Side chains at the interface of a minibinder and a Bacteriovorax nuclease domain protein

The target was the Phage-Barnase-EndoU-ColicinE5/D-RelE like nuclease 3 domain-containing protein from an unclassified Bacteriovorax, possibly just one domain of it: MKPTSLSEIKISPANIGIALITKLEIDLVHVNYGLDCNTKKYKGKARSNFSEVEIANIFSSLEGLFLNPTGKKDEYLYFAYKIKYLKKFHLLAFCIHKNSINTAGIITLYKIKN

The starting design was a helical minibinder of 94 residues: DEEFIANAMDWIKTFNTEQLANALNKLTETMEYNVEKWKKTKNPKKKKMYKRVAKVFRKIIIKTLKLFLKQNPEYKDEIKQAMKDIEELYKQVQ

The predicted pose of the binder on its target:
Amino acid sequence: MKPTSLSEIKISPANIGIALITKLEIDLVHVNYGLDCNTKKYKGKARSNFSEVEIANIFSSLEGLFLNPTGKKDEYLYFAYKIKYLKKFHLLAFCIHKNSINTAGIITLYKIKN
Amino acid sequence: DEEFIANAMDWIKTFNTEQLANALNKLTETMEYNVEKWKKTKNPKKKKMYKRVAKVFRKIIIKTLKLFLKQNPEYKDEIKQAMKDIEELYKQVQ
Repeated sequence: MKPTSLSEIKISPANIGIALITKLEIDLVHVNYGLDCNTKKYKGKARSNFSEVEIANIFSSLEGLFLNPTGKKDEYLYFAYKIKYLKKFHLLAFCIHKNSINTAGIITLYKIKN
Repeated sequence: DEEFIANAMDWIKTFNTEQLANALNKLTETMEYNVEKWKKTKNPKKKKMYKRVAKVFRKIIIKTLKLFLKQNPEYKDEIKQAMKDIEELYKQVQ
């Protein structure tokens, strides 16, 4: 069964990106199932089982790092970083909208093969 | 830190006036938060981080205020006062 799609989570203020991030927007289905870019469908089998709290904790571990963006498009600034969580490397991608620079939209989080 | 400031300003330069005003409010809140945390924290590693962040965001705020002034010259006196307020805020972590 697919989890709830989009949610907003308040976090302890964190110095990440270009401002103090106080809120995350997370689509758990997108994170845990992934979207197939070619078919525009979610895969039928979850690739991970992250909780919203777990994602928030992983994101907050970036506090104090002055992160370079990986790109910008339209109204968004994009970030993607390889981070270590539970001794495994993960790719965390998020974006920030010009109108809401205290909110990070979590694009994806998945474990990278070691 | 200089690369981060440059990347931030490259993005902020694309903001319209309403976006700049909102960004200035949020950037100022960020600096205020870090100054207050610097005053209160006993952890030396975190204290260094809070001062470093305050220093970086002071620079971003001043540059953004100059950009806002260029777009809105009628706000000259308000912007000059805001710059003075930011410098006074930064003195608190000296």

The site consisted mostly of loops. Target Ile18, Ala19, Leu20 and Phe66 offered nonpolar surface to the binder's first three helices. Nearby, binder Trp11 lay against target strand residues including Tyr76, Leu77 and Ile96, while target Asn68, Glu75, Lys98 and Asn99 supplied hydrogen bonds. All structures and binding changes described here were predicted by computation, and none was observed experimentally. Each trial modified the best design up to that point, called the parent sequence.

Trial 1 made V53I in helix 3, where valine rested against target Asn15 and Phe66. The substitution was predicted to benefit binding and was carried forward. Isoleucine kept both partners, although binder Met49 lost contact with target Glu63 and Gly64. The extra carbon may have filled the space beside the aromatic ring more snugly.

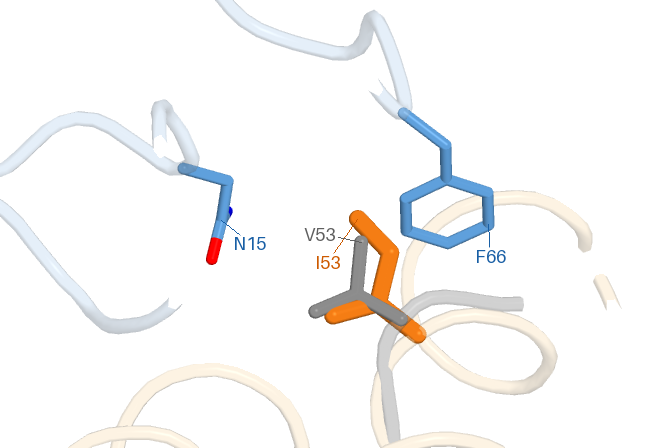
V53I beside target Asn15 and Phe66, with the old side chain in gray, the new one in orange and target residues in blue. Here and below, any dashes link polar atoms that lie close in one sampled model; the text goes by what most predictions agree on, which may be fewer bonds.

Trial 2 made K13S+Q19D. Binder Lys13 had no lasting target contact, whereas Gln19, in helix 2, hydrogen-bonded to target Glu75 and Asn99 and leaned on Lys98. The variant was modelled as binding far less well than the parent sequence and was dropped. Asp19 formed a salt bridge with target Lys98, but glutamine's hydrogen bonds disappeared, as did those from binder Thr14 to target Lys98 and binder Asp10 to target Lys72. A short carboxylate that cannot donate hydrogen bonds probably suited this spot poorly, though K13S may have contributed.

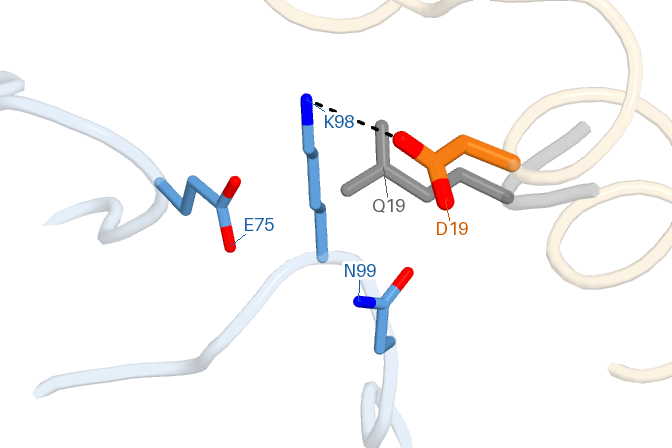
Q19D with target Glu75, Lys98 and Asn99.

Trial 3 made N16T+F57Q. Binder Asn16 sat in a loop without a steady target partner, and Phe57, in helix 3, lay against target Ile18 and Ala19. In the prediction this looked like a better binder, and it became the parent sequence. Thr16 gained no contact, but Gln57 hydrogen-bonded to the backbone of target Ile18, and binder Phe4 and Leu27 now touched that residue too. Even a hydrophobic loop has polar backbone groups, and satisfying one may explain the gain, although neither substitution was tested alone.

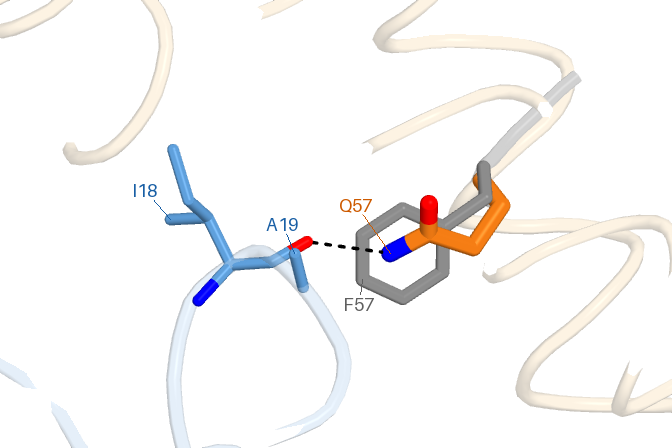
F57Q with target Ile18 and Ala19.

Trial 4 made T64S at a helix 3 position with no persistent target contact. The change seemed to do nothing to predicted binding and was not kept. Serine made no contact either, so the missing methyl group presumably mattered little to the interface.

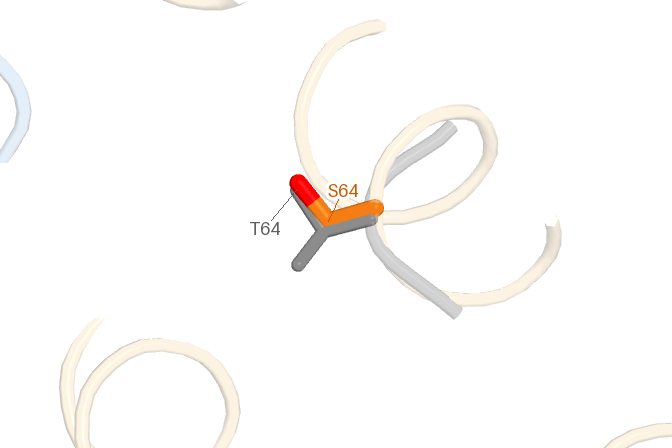
T64S, with no target residue near enough to draw.

Trial 5 made F68Y, farther along helix 3, where phenylalanine did not engage the target. There was reason to expect about the same binding, and the parent sequence stood. The added hydroxyl found no partner on the target.

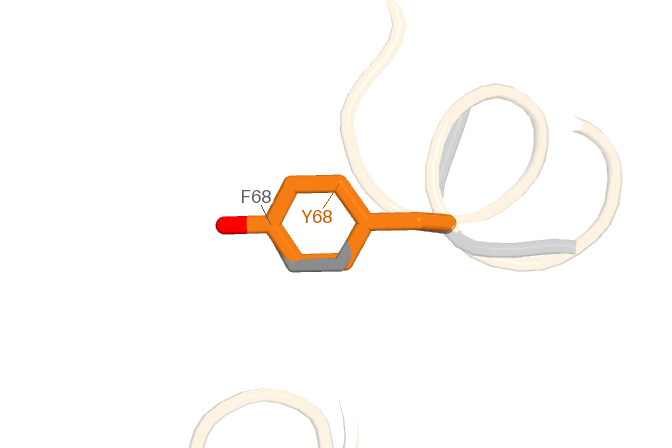
F68Y, with no target residue in drawing range.

Trial 6 made A23V+I53K+V56I. Binder Ala23 grazed target Ile101, Ile53 contacted target Asn15 and Phe66, and binder Val56 shared that aromatic ring. The combination was predicted to be very detrimental to binding and was discarded. Val23 and Ile56 kept their predecessors' contacts, while Lys53 added hydrogen bonds to the backbone of target Asn15 and Leu65. Contacts shifted elsewhere, with some gains but with binder Asp1, Glu3 and Ile12 losing their packing. Placing a charge beside target Phe66 may have cost more than the hydrogen bonds repaid, though crowding by the other two substitutions was also possible.

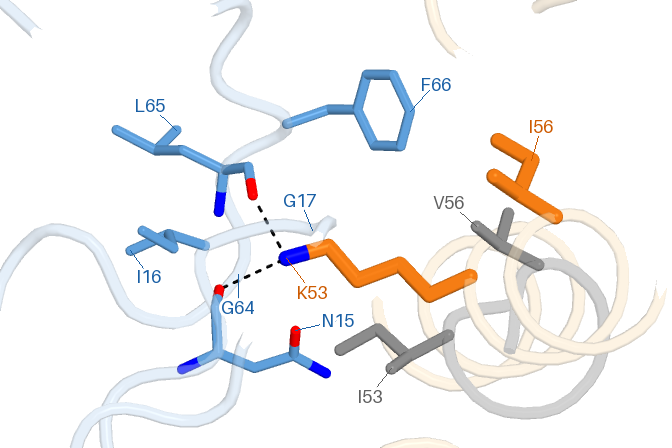
I53K+V56I with target Asn15, Ile16, Gly17, Gly64, Leu65 and Phe66.

Trial 7 made E74Q+K80E, in a binder loop and helix 4 respectively, where neither residue held on to the target. The variant was modelled as binding about as well as the parent sequence and was set aside. The new residues also made no steady contact, so the altered charges were probably too remote to matter.

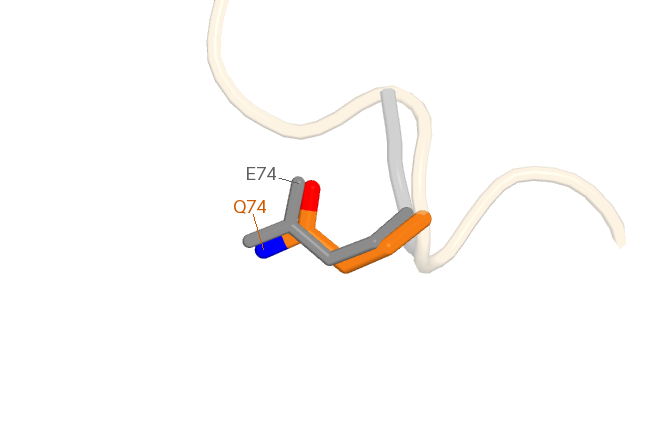
E74Q, with no target residue close enough to show.

Trial 8 made K26N in helix 2, where lysine lay along target Ile101 and Asn102. The variant looked like a worse binder in the prediction and was rejected. Asn26 reached only Ile101, and binder Leu27 lost target Ile18. Lysine has a long hydrocarbon stem beneath its charge, and the shorter, polar asparagine probably could not replace that packing surface.

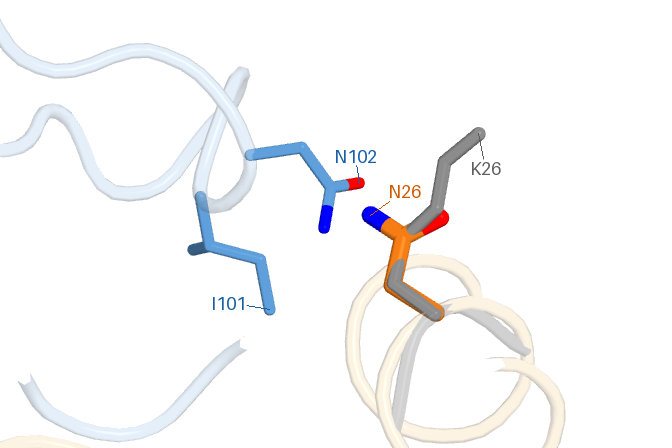
K26N with target Ile101 and Asn102.

Trial 9 made E3T+F15Y+Q19E. Binder Glu3 touched target Asn68, binder Phe15 rested on target Lys98, and binder Gln19 hydrogen-bonded to target Glu75 and Asn99. The changes seemed to hurt predicted binding greatly and were not kept. Thr3 had no steady contact, Tyr15 stayed on Lys98, and Glu19 exchanged glutamine's bonds for a salt bridge to that lysine. Binder Asn7 also lost its hydrogen bond to target Asn68. Glutamate matches glutamine in length, so any harm at position 19 more likely came from the added charge or missing donor than from reach.

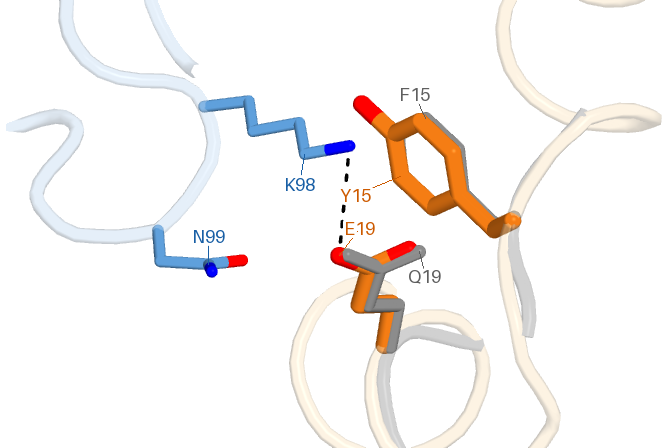
F15Y+Q19E with target Lys98 and Asn99, the old binder superimposed on the new pose.

Trial 10 made I12A+N22H. Binder Ile12, in helix 1, contacted target Ile18, and binder Asn22, in helix 2, only brushed target Asn99. There was reason to expect weaker binding, so the parent sequence remained. His22 hydrogen-bonded to the backbone of target Asn99, Ser100 and Ile101, but Ala12 no longer reached the target. Lost hydrophobic packing may have outweighed the new bonds, which must compete with water, although the two effects were not separated.

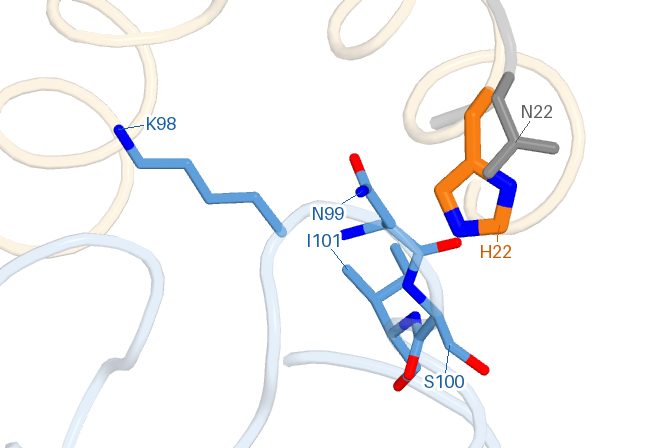
N22H with target Lys98, Asn99, Ser100 and Ile101.

Trial 11 made N72A at a binder loop position lacking any stable target contact. It was predicted to be neutral for binding and was not adopted. Alanine likewise stayed clear of the target, suggesting that the interface did not depend on this amide.

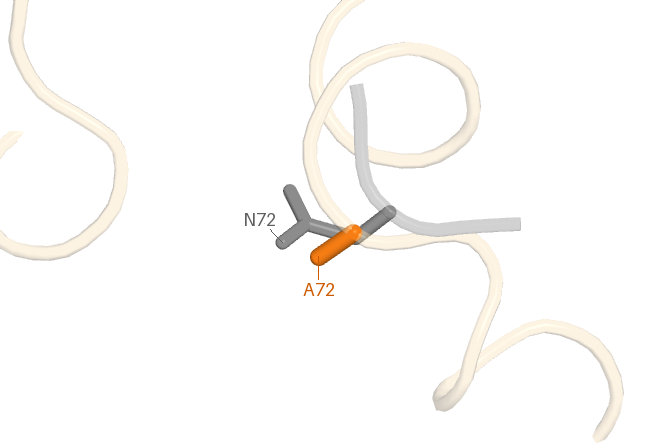
N72A, with no target residue near enough to appear.

Trial 12 made T14D in helix 1, where threonine held target Lys98 through hydrogen bonding that included the backbone. The variant was modelled as binding less well than the parent sequence and was dropped. Asp14 formed a salt bridge with target Lys72 instead, while binder Lys13 came close to that same positive charge and binder Leu27 lost target Ile18. The new ion pair apparently did not compensate for the broken bonds and added repulsion.

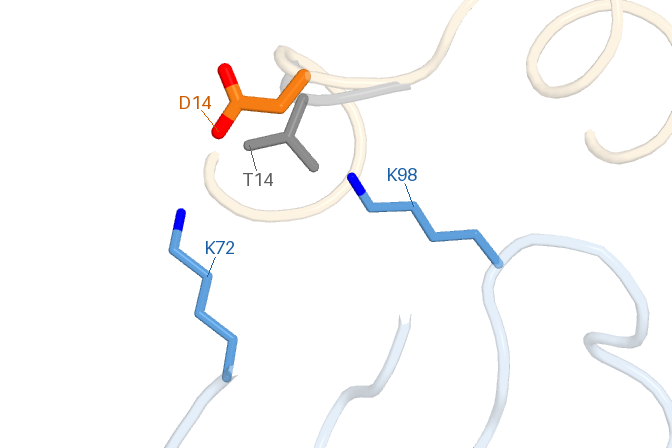
T14D with target Lys72 and Lys98.

Trial 13 made N25I+K26L in helix 2. Binder Asn25 had no regular target partner, while Lys26 touched target Ile101 and Asn102. The computed variant looked like neither a better nor a worse binder and was not retained. Ile25 made no contact, Leu26 kept both of lysine's partners, and binder Leu27 switched from target Ile18 to Ile101. Taken with K26N, this suggested that position 26 needed nonpolar bulk more than charge.

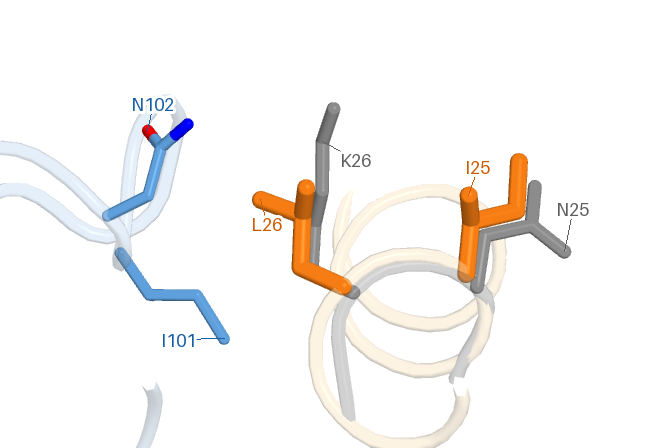
N25I+K26L with target Ile101 and Asn102.

Trial 14 made N34Q+R52A. Binder Asn34, in helix 2, hydrogen-bonded to target Asn15, and binder Arg52, in helix 3, lay against target Phe66. The pair seemed to hurt predicted binding and was rejected. Gln34 only skimmed target Asn15 and Leu20, and Ala52 hardly reached Phe66, which binder Asp1 also released. An amide too long for its hydrogen bond, reduced cover for the ring, or both could account for the result.

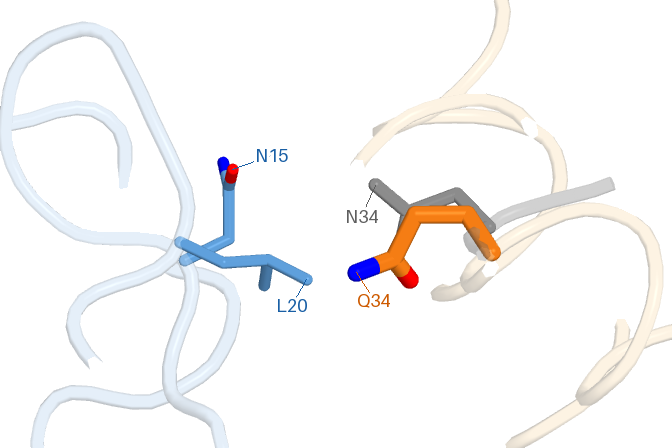
N34Q with target Asn15 and Leu20.

Trial 15 made F4L+L27R+F68Y. Binder Phe4, in helix 1, touched target Ile18 and Phe66, binder Leu27, in helix 2, also touched Ile18, and binder Phe68 had no target partner. There was reason to expect stronger binding, and all three entered the parent sequence. Leu4 kept its predecessor's partners and added target Gly17 and Asn68. Arg27 hydrogen-bonded to the backbone of target Ile18 and lay against Ile101. Binder Ala8 gained contact with Ile18 and binder Gln57 bonded to the backbone of Gly17, although binder Asp1, Glu3 and Asp10 lost contacts. Since F68Y alone had been neutral, the gain probably came from one or both of the other substitutions, through a closer fit around this target loop.

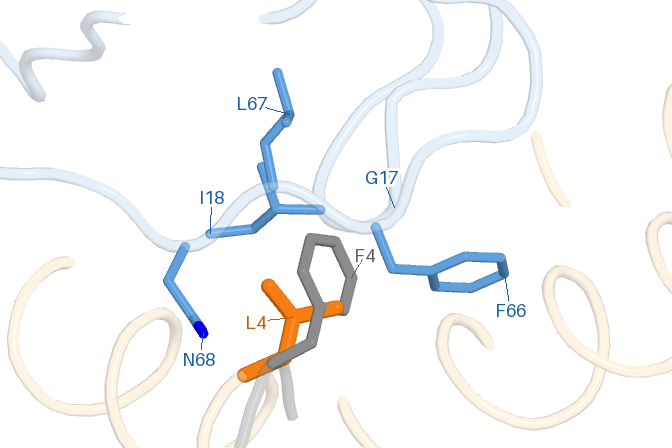
F4L with target Gly17, Ile18, Phe66, Leu67 and Asn68.

Trial 16 made N7Y+F15D+Q19G. Binder Asn7 hydrogen-bonded to target Asn68 and touched Pro69. Binder Phe15 and Gln19 both contacted target Lys98, with the glutamine also bonding to target Glu75 and Asn99. The set was predicted to be highly detrimental to binding and was discarded. Tyr7 lay on target Pro69 and Leu77 without the hydrogen bond, Asp15 formed a salt bridge with Lys98, and Gly19 made no steady contact. Binder Trp11 lost target Lys72 and His97, though it gained a bond to the backbone of Glu75. Dismantling the amide hydrogen bonds probably contributed, and glycine may also have loosened helix 2.

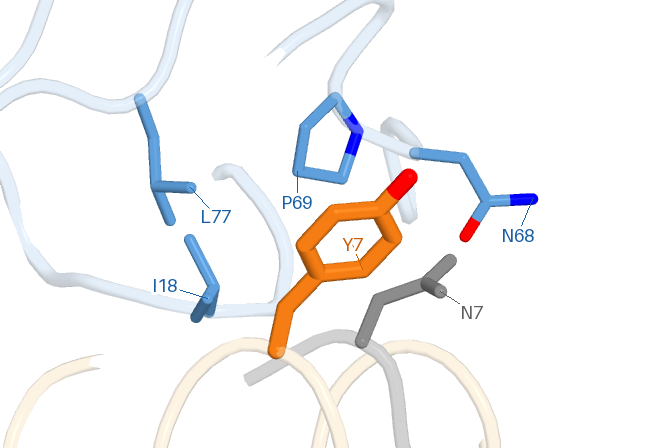
N7Y with target Ile18, Asn68, Pro69 and Leu77.

Trial 17 made W11I+Q19E+R52L. Binder Trp11 nestled among target Lys72, Tyr76, Leu77, Ile96, His97, Lys98 and Ile101. Binder Gln19 bonded to target Glu75 and Asn99, and binder Arg52 covered target Phe66. The variant was modelled as binding far less well than the parent sequence and was dropped. It could not be placed reliably on the target, so its contacts could not explain the loss. Isoleucine probably could not replace the broad indole ring, but the other substitutions may have shared the blame.

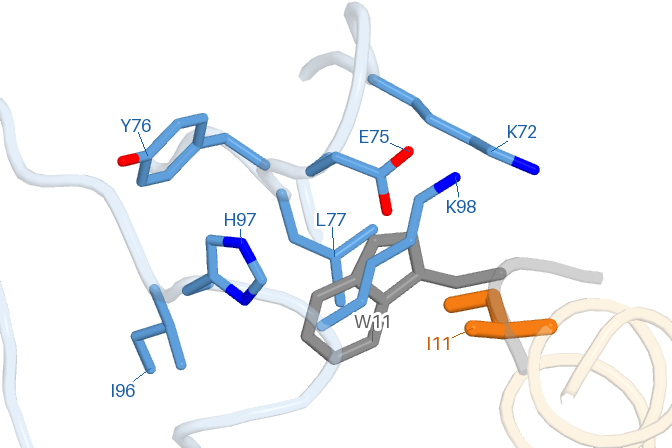
W11I with target Lys72, Glu75, Tyr76, Leu77, Ile96, His97 and Lys98.

Trial 18 made Y50F in helix 3, where tyrosine had only glancing contact with target Asn15 and Glu63. In the prediction the variant looked neither better nor worse, and it was not kept. Phenylalanine made the same marginal contacts, suggesting that the hydroxyl contributed little.

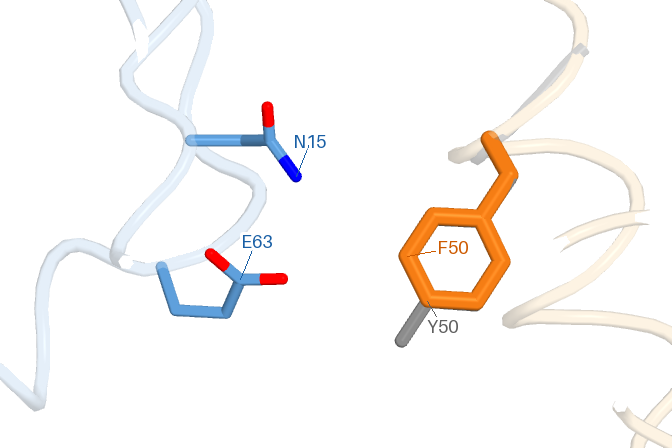
Y50F with target Asn15 and Glu63.

The best design came from trial 15, carried F4L+N16T+L27R+V53I+F57Q+F68Y, and was predicted to bind far better than the start, with a confidently modelled interface: DEELIANAMDWIKTFTTEQLANALNKRTETMEYNVEKWKKTKNPKKKKMYKRIAKVQRKIIIKTLKLYLKQNPEYKDEIKQAMKDIEELYKQVQ

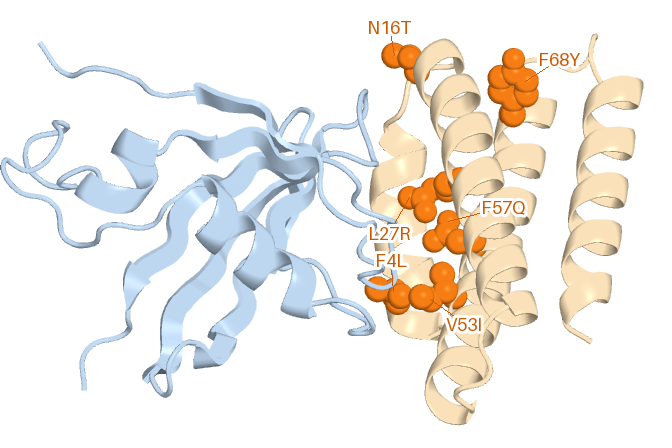
The whole final complex, with the target in pale blue, the binder in pale orange and side chains that differ from the start as orange spheres.

The predictions favored a binder that combined nonpolar packing with well-placed hydrogen bonds. Against the target's strands and neighboring loops, that meant a large aromatic at binder position 11, supported by Asn7, Thr14, Phe15 and Gln19. Every variant that replaced Gln19 fared far worse, though each carried other substitutions. Around target Gly17 and Ile18, the favored design placed binder Leu4 and Ala8 for packing, retained Ile12, and reached the backbone with the long polar side chains of Arg27 and Gln57. It covered target Phe66 with binder Ile53 and Arg52, met target Asn15 with binder Asn34, and set a long aliphatic segment at position 26 against target Ile101.

The predictions disfavored variants with acidic residues at binder positions 14, 15 or 19, despite their new salt bridges, as well as those with lysine at 53, asparagine at 26, or smaller side chains at 11, 12 or 52. Of these warnings, only T14D and K26N rested on single substitutions. Changes confined to positions with little or no target contact offered no predicted advantage.